Minibinder design against a hepatic lectin-like protein from Haliotis rubra

Target sequence, possibly a single domain of the protein: MEEKVDVSYVGVQKLEAALSQCAVISTIPITAANTTTSTTTATTTTMTTTENPKVCAAGFIKFEDHCYILELDKTSWGTARSRCRELGADLVSINTEAENDFLLEKVKEYFPPSQQNSEYFWMGMLYASRKYVWADGTDVGFTDFQSGEPNCMKDGTCKAFITTYRSSYEWEDAQSTYDFFYICEKDAF

Starting minibinder, 87 residues: QRRYYSSERDRARDYLRTFSRQERSYSSSDREMARRLLRALLSGEADPAEIRRRLAQMSSSSANRVANIIQAQLLVRGLIPPRFVLQ

Co-folded model of the target and the binder:
């Protein structure tokens, strides 16, 4: 497998084929390379100038008035937050059970309980002044910590995340230096 | 209901599990390149043919790793369906 000169070429061909079949990227011409020419008028969309329903940018998943993205790039909590902010978002604040259930359904869609998982997703919750708080400043009400959690012992160090380990899909906490996937959130527009 | 769609979703799930296990071995430069290319694709600054051209200018191993990162990201964002992720 590794000796084949075609291994990386096959991966590239599969990606290009997937992109050419994807309707969601239809605003990016697959064969006609030029997207800089008045693309807004080139689409046959009946785009209204009036108050369109709230939407999310490409690559974000919508729930209610918020947009979310699962970032499959394992990094520390601080770097994860910086990456979300580069997208105009922040690490997710999970303020309601409905929001939590939605996000867990998305995680389970690709990391289901029927298989052995060890994926973790940072959220925007940190331990400061002997309590957990949301980084965006919203009040902490709803939580979904696994039994025996939170159990991280260091003030100012510990951050919360969703675990898939042993099909938990609940919250844990750990030191911020672990490299995990993460979830970003921003308001829909 | 025992359709191709169910089998394709299972294979996409296997792909993502394998990707998750391999991702920690990717260099920061590969991950940075994947982020740049994905941003360019989603913003409309590059089309799929340009992404392929840029990947072809890299070493074979780096191009494959970067392509895997981009594909995984597109899949979980719902921008490509499971049937296109298969090996």

The site on the hepatic lectin-like target included a helical stretch presenting Val12, Leu15, Ala18 and Leu19, a nonpolar patch of Leu72, Tyr110, Phe111 and Phe181, and charged residues such as Glu71, Asp73 and Lys74. The binder met it with four helices and a trailing loop. All structures and binding outcomes here were computed, and none was measured.

The first design, Q71E, was a far poorer predicted binder than the start. In binder helix 4, Gln71 had only grazed target Lys14, Leu15 and Ala18, and the glutamate variant could not be placed reliably on the target. A negative charge may have been costly to bury beside the leucine and alanine, despite the nearby lysine. The starting sequence remained the working design.

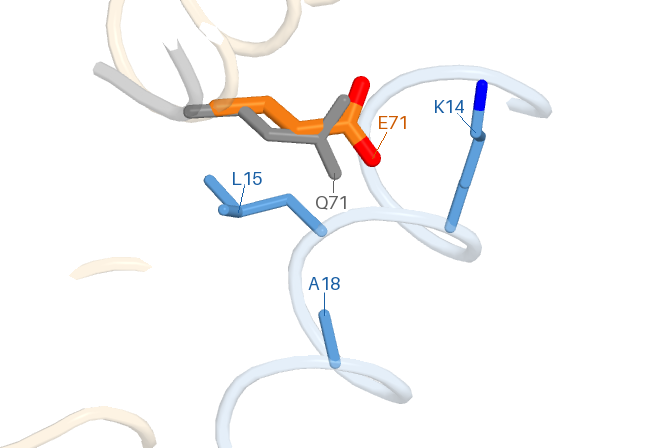
Q71E beside target Lys14, Leu15 and Ala18, with the old side chain in gray, the new one in orange and target residues in blue. Here and below, any dashes link polar atoms that lie close in one sampled model; the text goes by what most predictions agree on, which may be fewer bonds.

R13Q, in helix 1, gave a predicted gain and became the working design. Like the arginine, the glutamine hydrogen-bonded to the backbone of target Glu109 and lay against Tyr110 and Pro112. Next door, binder Asp14 gained a hydrogen bond to target Gln115, while binder Ser20 and Glu23 lost some packing. The shorter, neutral side chain may have let its neighbor reach the target.

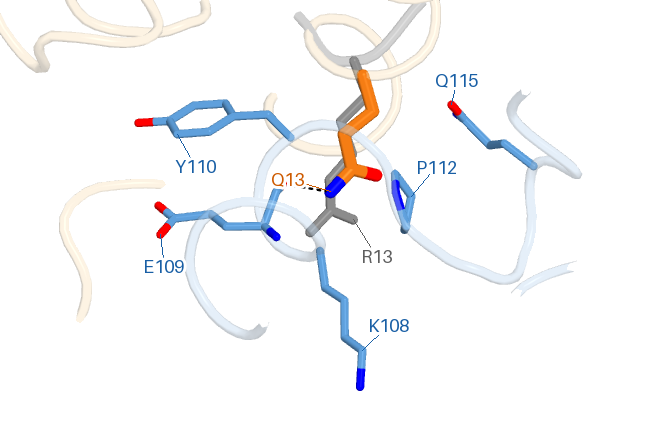
R13Q with target Glu109, Tyr110, Pro112 and Gln115.

R77A brought a large predicted loss and was dropped. Arg77 of helix 4 had formed a salt bridge with target Glu71 and rested against Gly59 and Ile69. Alanine has neither the charge nor the reach for this, which probably explained why no dependable binding arrangement emerged.

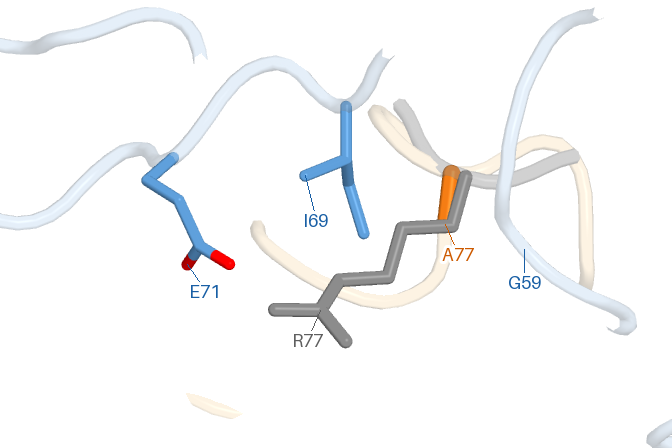
R77A overlaid on the earlier design's pose, with target Gly59, Ile69 and Glu71.

With R9Q, predicted affinity was higher, and the mutation joined R13Q in the working design. Arg9 in helix 1 had made no lasting target contact, whereas Gln9 hydrogen-bonded to the backbone of target Glu109, also the partner of binder Gln13. The amide plausibly helped secure this end of the helix. Elsewhere, binder Ser60 met target Tyr9, and binder Asn64 left target Ser8.

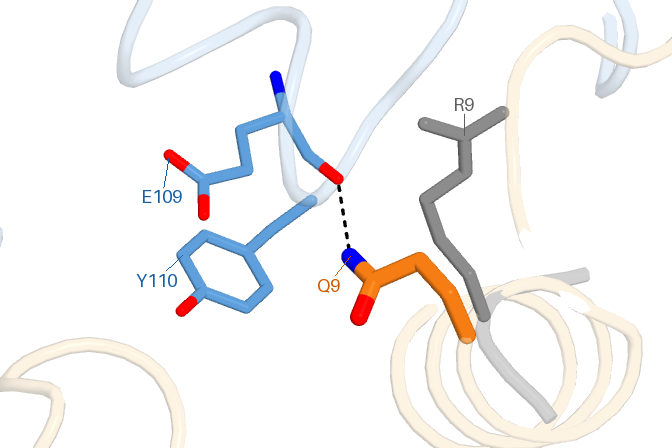
R9Q near target Glu109 and Tyr110.

S20A left predicted affinity about level and was not kept. In helix 1, the serine hydroxyl had hydrogen-bonded to target Lys74 and Glu119. Alanine gave up those bonds but retained the backbone bond to Lys74 and sat against Glu119 and Phe181. The hydroxyl apparently added little overall, as can happen when a polar group merely trades water for a protein partner.

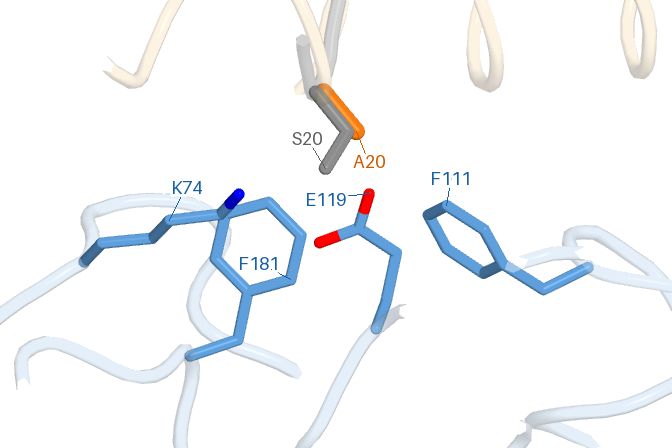
S20A among target Lys74, Phe111, Glu119 and Phe181.

A63Y+I80L was predicted to bind about as tightly as the working design, which stayed as it was. Tyr63 in helix 4 leaned on target Val12, which alanine had hardly reached, and Leu80 in the trailing loop touched target Ala18 as isoleucine had. The binder shifted on the target, gaining some contacts and losing others. The separate effects of the mutations were unresolved.

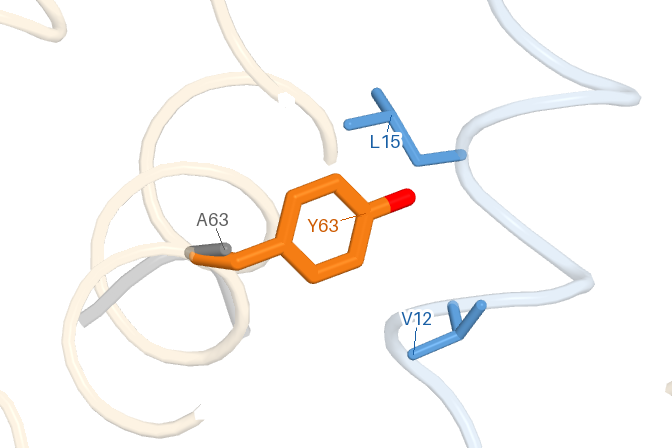
A63Y next to target Val12 and Leu15.

L74F was predicted to bind far more weakly and was discarded. Leu74 of helix 4 had made only glancing contact with target Leu15 and Leu19, and the variant's placement was uncertain. So light a contact did not explain the result. The rigid, larger ring may have crowded the target helix or the binder's own core.

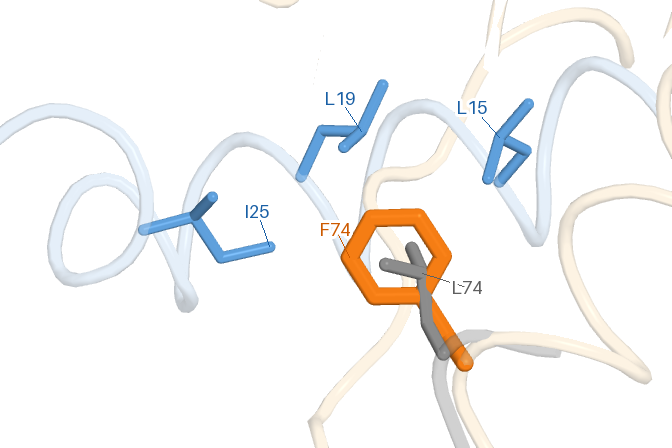
L74F superimposed on the earlier design's pose, with target Leu15, Leu19 and Ile25.

L16I, in helix 1, produced a large predicted loss and was set aside. Isoleucine preserved the leucine's contacts with target Tyr110 and Phe111 and added Leu72. Among other changes, hydrogen bonds from binder Asp14 to target Gln115 and binder Ser20 to target Lys74 disappeared, though S20A had shed the latter without evident cost. The contacts did not account for so large an effect. Branching near the backbone may have suited the helix or the aromatic patch poorly.

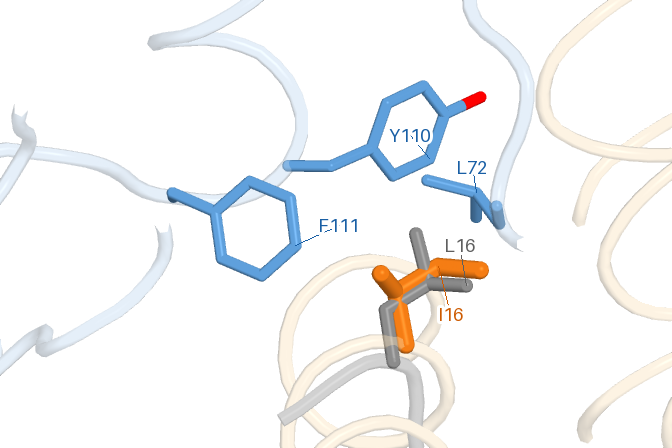
L16I against target Leu72, Tyr110 and Phe111.

R77V made a far poorer predicted binder, so Arg77 stayed. The variant had no trustworthy position on the target. Valine offered more nonpolar surface than alanine for target Gly59 and Ile69 but could not pair with Glu71 either, suggesting that arginine's length and charge were what mattered.

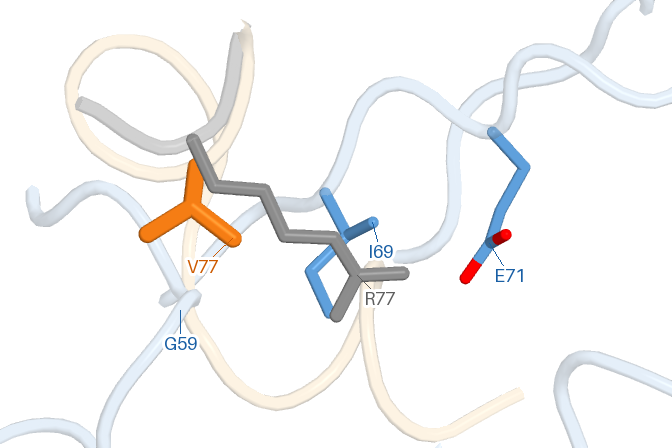
R77V laid over the earlier design's pose, beside target Gly59, Ile69 and Glu71.

For V76W, predicted affinity was much lower, and the valine was retained. Val76 in helix 4 had nestled against target Leu72 and Tyr110. Tryptophan kept both, reached Leu70, Phe111 and Phe121, and made hydrogen bonds involving Leu70 and Lys106. Meanwhile, binder Asp14 and Ser20 lost hydrogen bonds to target Gln115 and Lys74, respectively. The bulky ring may have won its contacts by straining the surrounding fit, so touching more of the target was no guarantee of improvement.

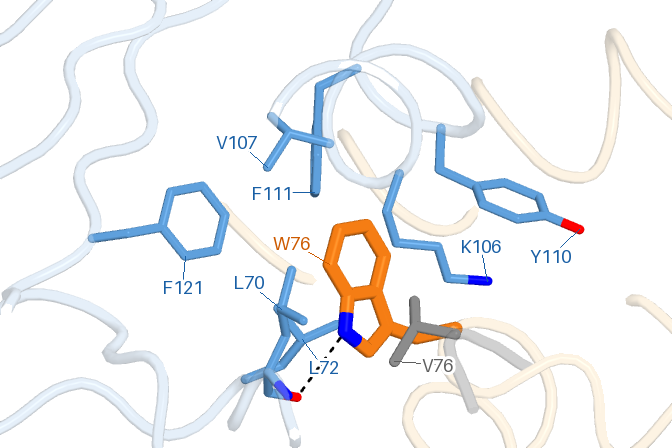
V76W among target Leu70, Leu72, Lys106, Tyr110, Phe111 and Phe121.

Q71V+A72Y led to a large predicted loss and was not carried forward. In helix 4, Gln71 had brushed target Lys14 and Leu15, and Ala72 had brushed target Leu72. No reliable complex was obtained for the variant. Valine favors helices less than glutamine does, and tyrosine needs far more room than alanine, so either or both could have been responsible.

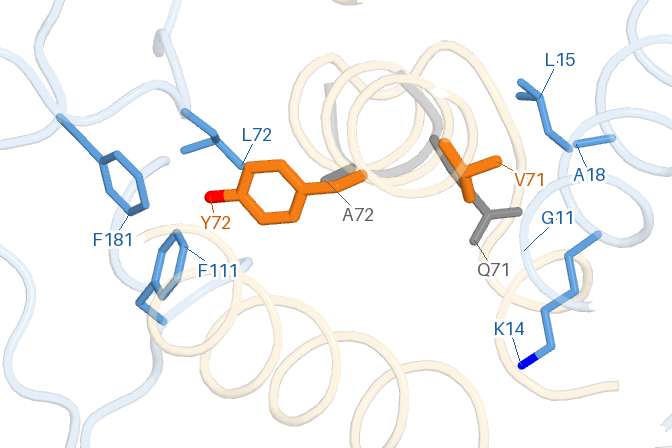
Q71V+A72Y on the earlier design's pose, with target Lys14, Leu15, Leu72, Phe111 and Phe181.

F19S+L75K was predicted to bind much more weakly and was rejected. Phe19 in helix 1 had covered target Leu72, while Leu75 in helix 4 had met target Tyr110 through both packing and a backbone hydrogen bond. How the variant would sit was unclear. Turning a small polar group and a charge toward this nonpolar patch was probably unfavorable, but neither mutation was tested alone.

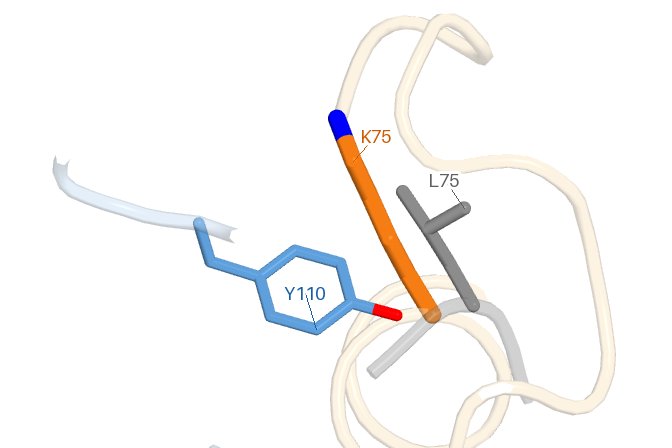
L75K beside target Tyr110.

F19Y+Q22E was a better predicted binder, and both helix 1 mutations entered the working design. Tyr19 kept the ring contact with target Leu72, added a hydrogen bond to its backbone and reached Phe181. Binder position 22 had no persistent target contact before or after. Among other adjustments, binder Gln73 exchanged its hydrogen bond to target Glu71 for one to the Leu70 backbone. Tyrosine offered the more visible explanation, but Glu22 could have contributed through charge or helix stability.

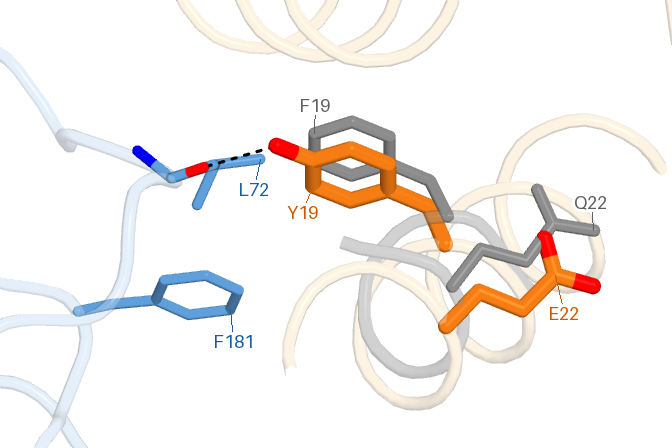
F19Y+Q22E with target Leu72 and Phe181.

R77F+L79Y lowered predicted affinity sharply and was dropped. Binder Arg77 and the loop residue Leu79 had both touched target Gly59, and the aromatic pair yielded no convincing placement. Every replacement of Arg77 had removed the charge that paired with target Glu71, a likely common cause, although Tyr79 may have added to the cost here.

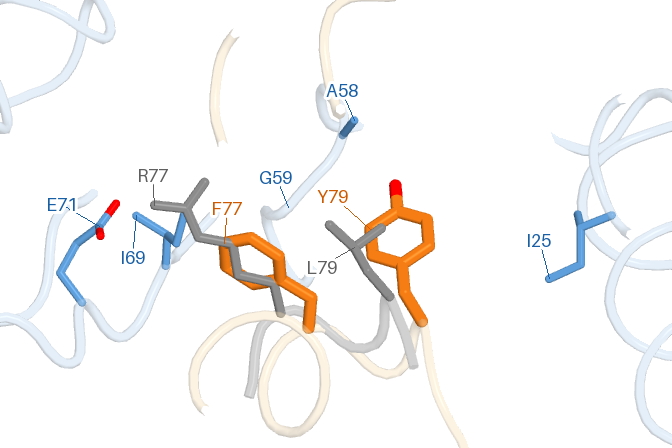
R77F+L79Y near target Ile25, Ala58, Gly59, Ile69 and Glu71.

Q71F made no appreciable difference to predicted binding and was not adopted. Binder Gln71 now lay against target Leu15, whereas phenylalanine rested on Lys14. Binder Tyr15, Asn64 and Ala67 gained contacts as Leu55 and Leu75 lost theirs, possibly an even trade. Set beside Q71E, this suggested that the position accepted bulk more readily than negative charge.

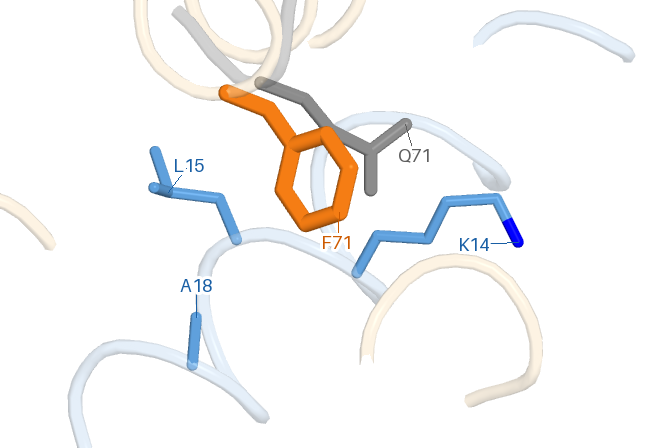
Q71F alongside target Lys14, Leu15 and Ala18.

L42V, in helix 2, was an essentially equal predicted binder, and the leucine stayed. Neither side chain engaged the target consistently, which fitted the outcome. Binder Tyr19 lost its packing against target Leu72 without a noticeable penalty.

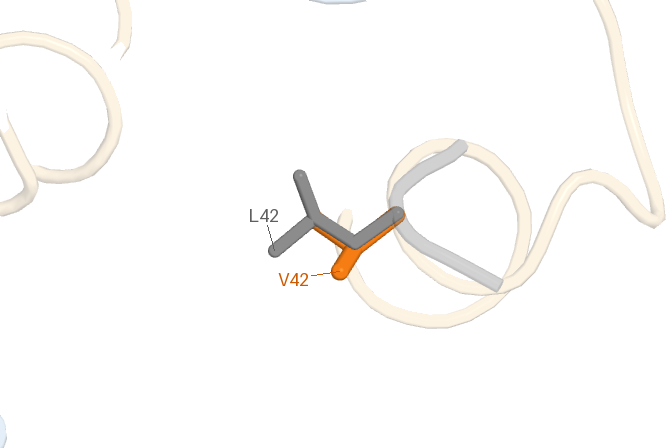
L42V, with no target residue near enough to be drawn.

After F84L, predicted affinity was about unchanged, and the working design stood. In the trailing loop, Phe84 had touched target Gln21, and leucine reached Ala18 and Cys22 as well. Binder Met58, Ala63 and Asn64 also picked up contacts around target Ser8 and Tyr9. Why these additions brought no benefit was not apparent.

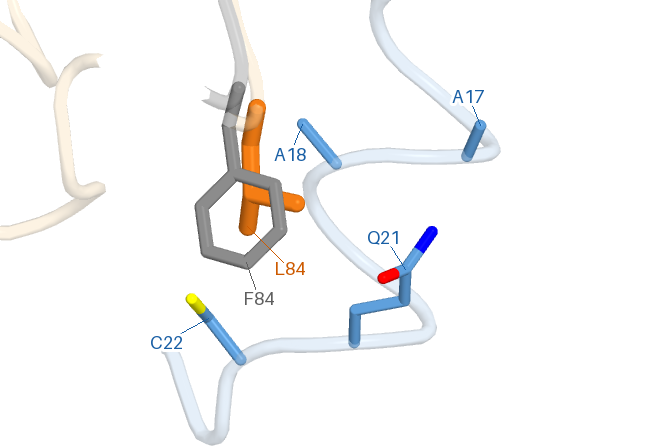
F84L with target Ala17, Ala18, Gln21 and Cys22.

L79E gave a predicted loss and was not kept. In the same loop, glutamate replaced the leucine's packing against target Gly59 with a hydrogen bond to that residue's backbone. The contacts near target Ser8 and Tyr9 appeared again, while binder Asp14 lost its bond to target Gln115. The new hydrogen bond may not have repaid the cost of drawing a carboxylate out of water and giving up nonpolar contact.

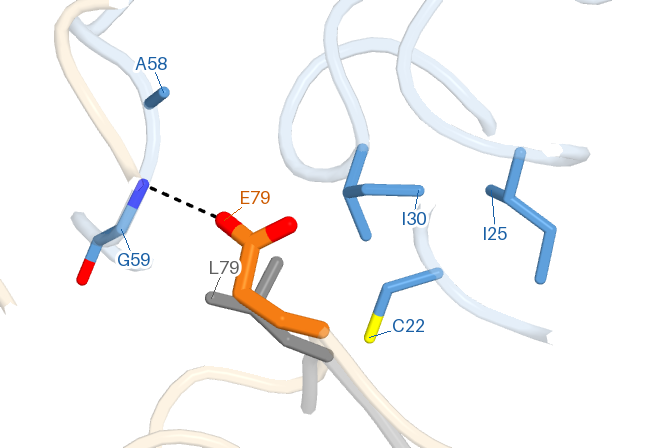
L79E among target Cys22, Ile25, Ile30, Ala58 and Gly59.

The best design overall was R9Q+R13Q+F19Y+Q22E, with all its mutations in helix 1. It was a far better predicted binder than the start, and its interface was modelled with confidence.

Final sequence: QRRYYSSEQDRAQDYLRTYSREERSYSSSDREMARRLLRALLSGEADPAEIRRRLAQMSSSSANRVANIIQAQLLVRGLIPPRFVLQ

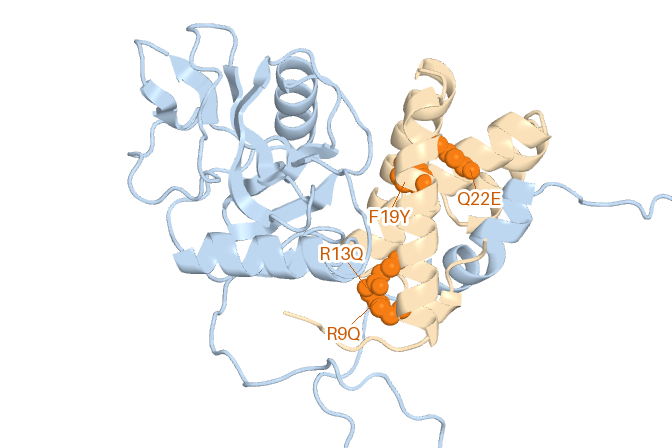
The whole final complex, with the target in pale blue, the binder in pale orange and the side chains changed from the start as orange spheres.

Along binder helix 1, the predictions favored neutral side chains able to hydrogen-bond to the target's backbone. These were glutamine rather than arginine at positions 9 and 13, facing target Glu109, and tyrosine at 19, facing target Leu72, though the tyrosine was only tested together with Glu22. The target's Leu72, Tyr110 and Phe111 patch appeared to need nonpolar partners of a particular shape, namely binder Leu16 and Val76, and perhaps Leu75. Binder position 77 favored a long, positive arginine opposite target Glu71, and position 79 favored leucine over glutamate. Binder Leu41, Leu55 and Ile70 against the target helix, and the salt bridges from binder Arg31 and Arg35 to target Asp73, were also part of the final interface but went untested.

The predictions argued against replacing binder Arg77, placing glutamate at 71 or 79, putting larger aromatic rings at 74 or 76, swapping Leu16 for isoleucine, or introducing either F19S+L75K or Q71V+A72Y. The other changes tried at binder positions 20, 42, 63, 80 and 84, and phenylalanine at 71, were tolerated without a predicted gain. Overall, they favored preserving the snug nonpolar fit and the Arg77 salt bridge while refining the hydrogen bonds along helix 1.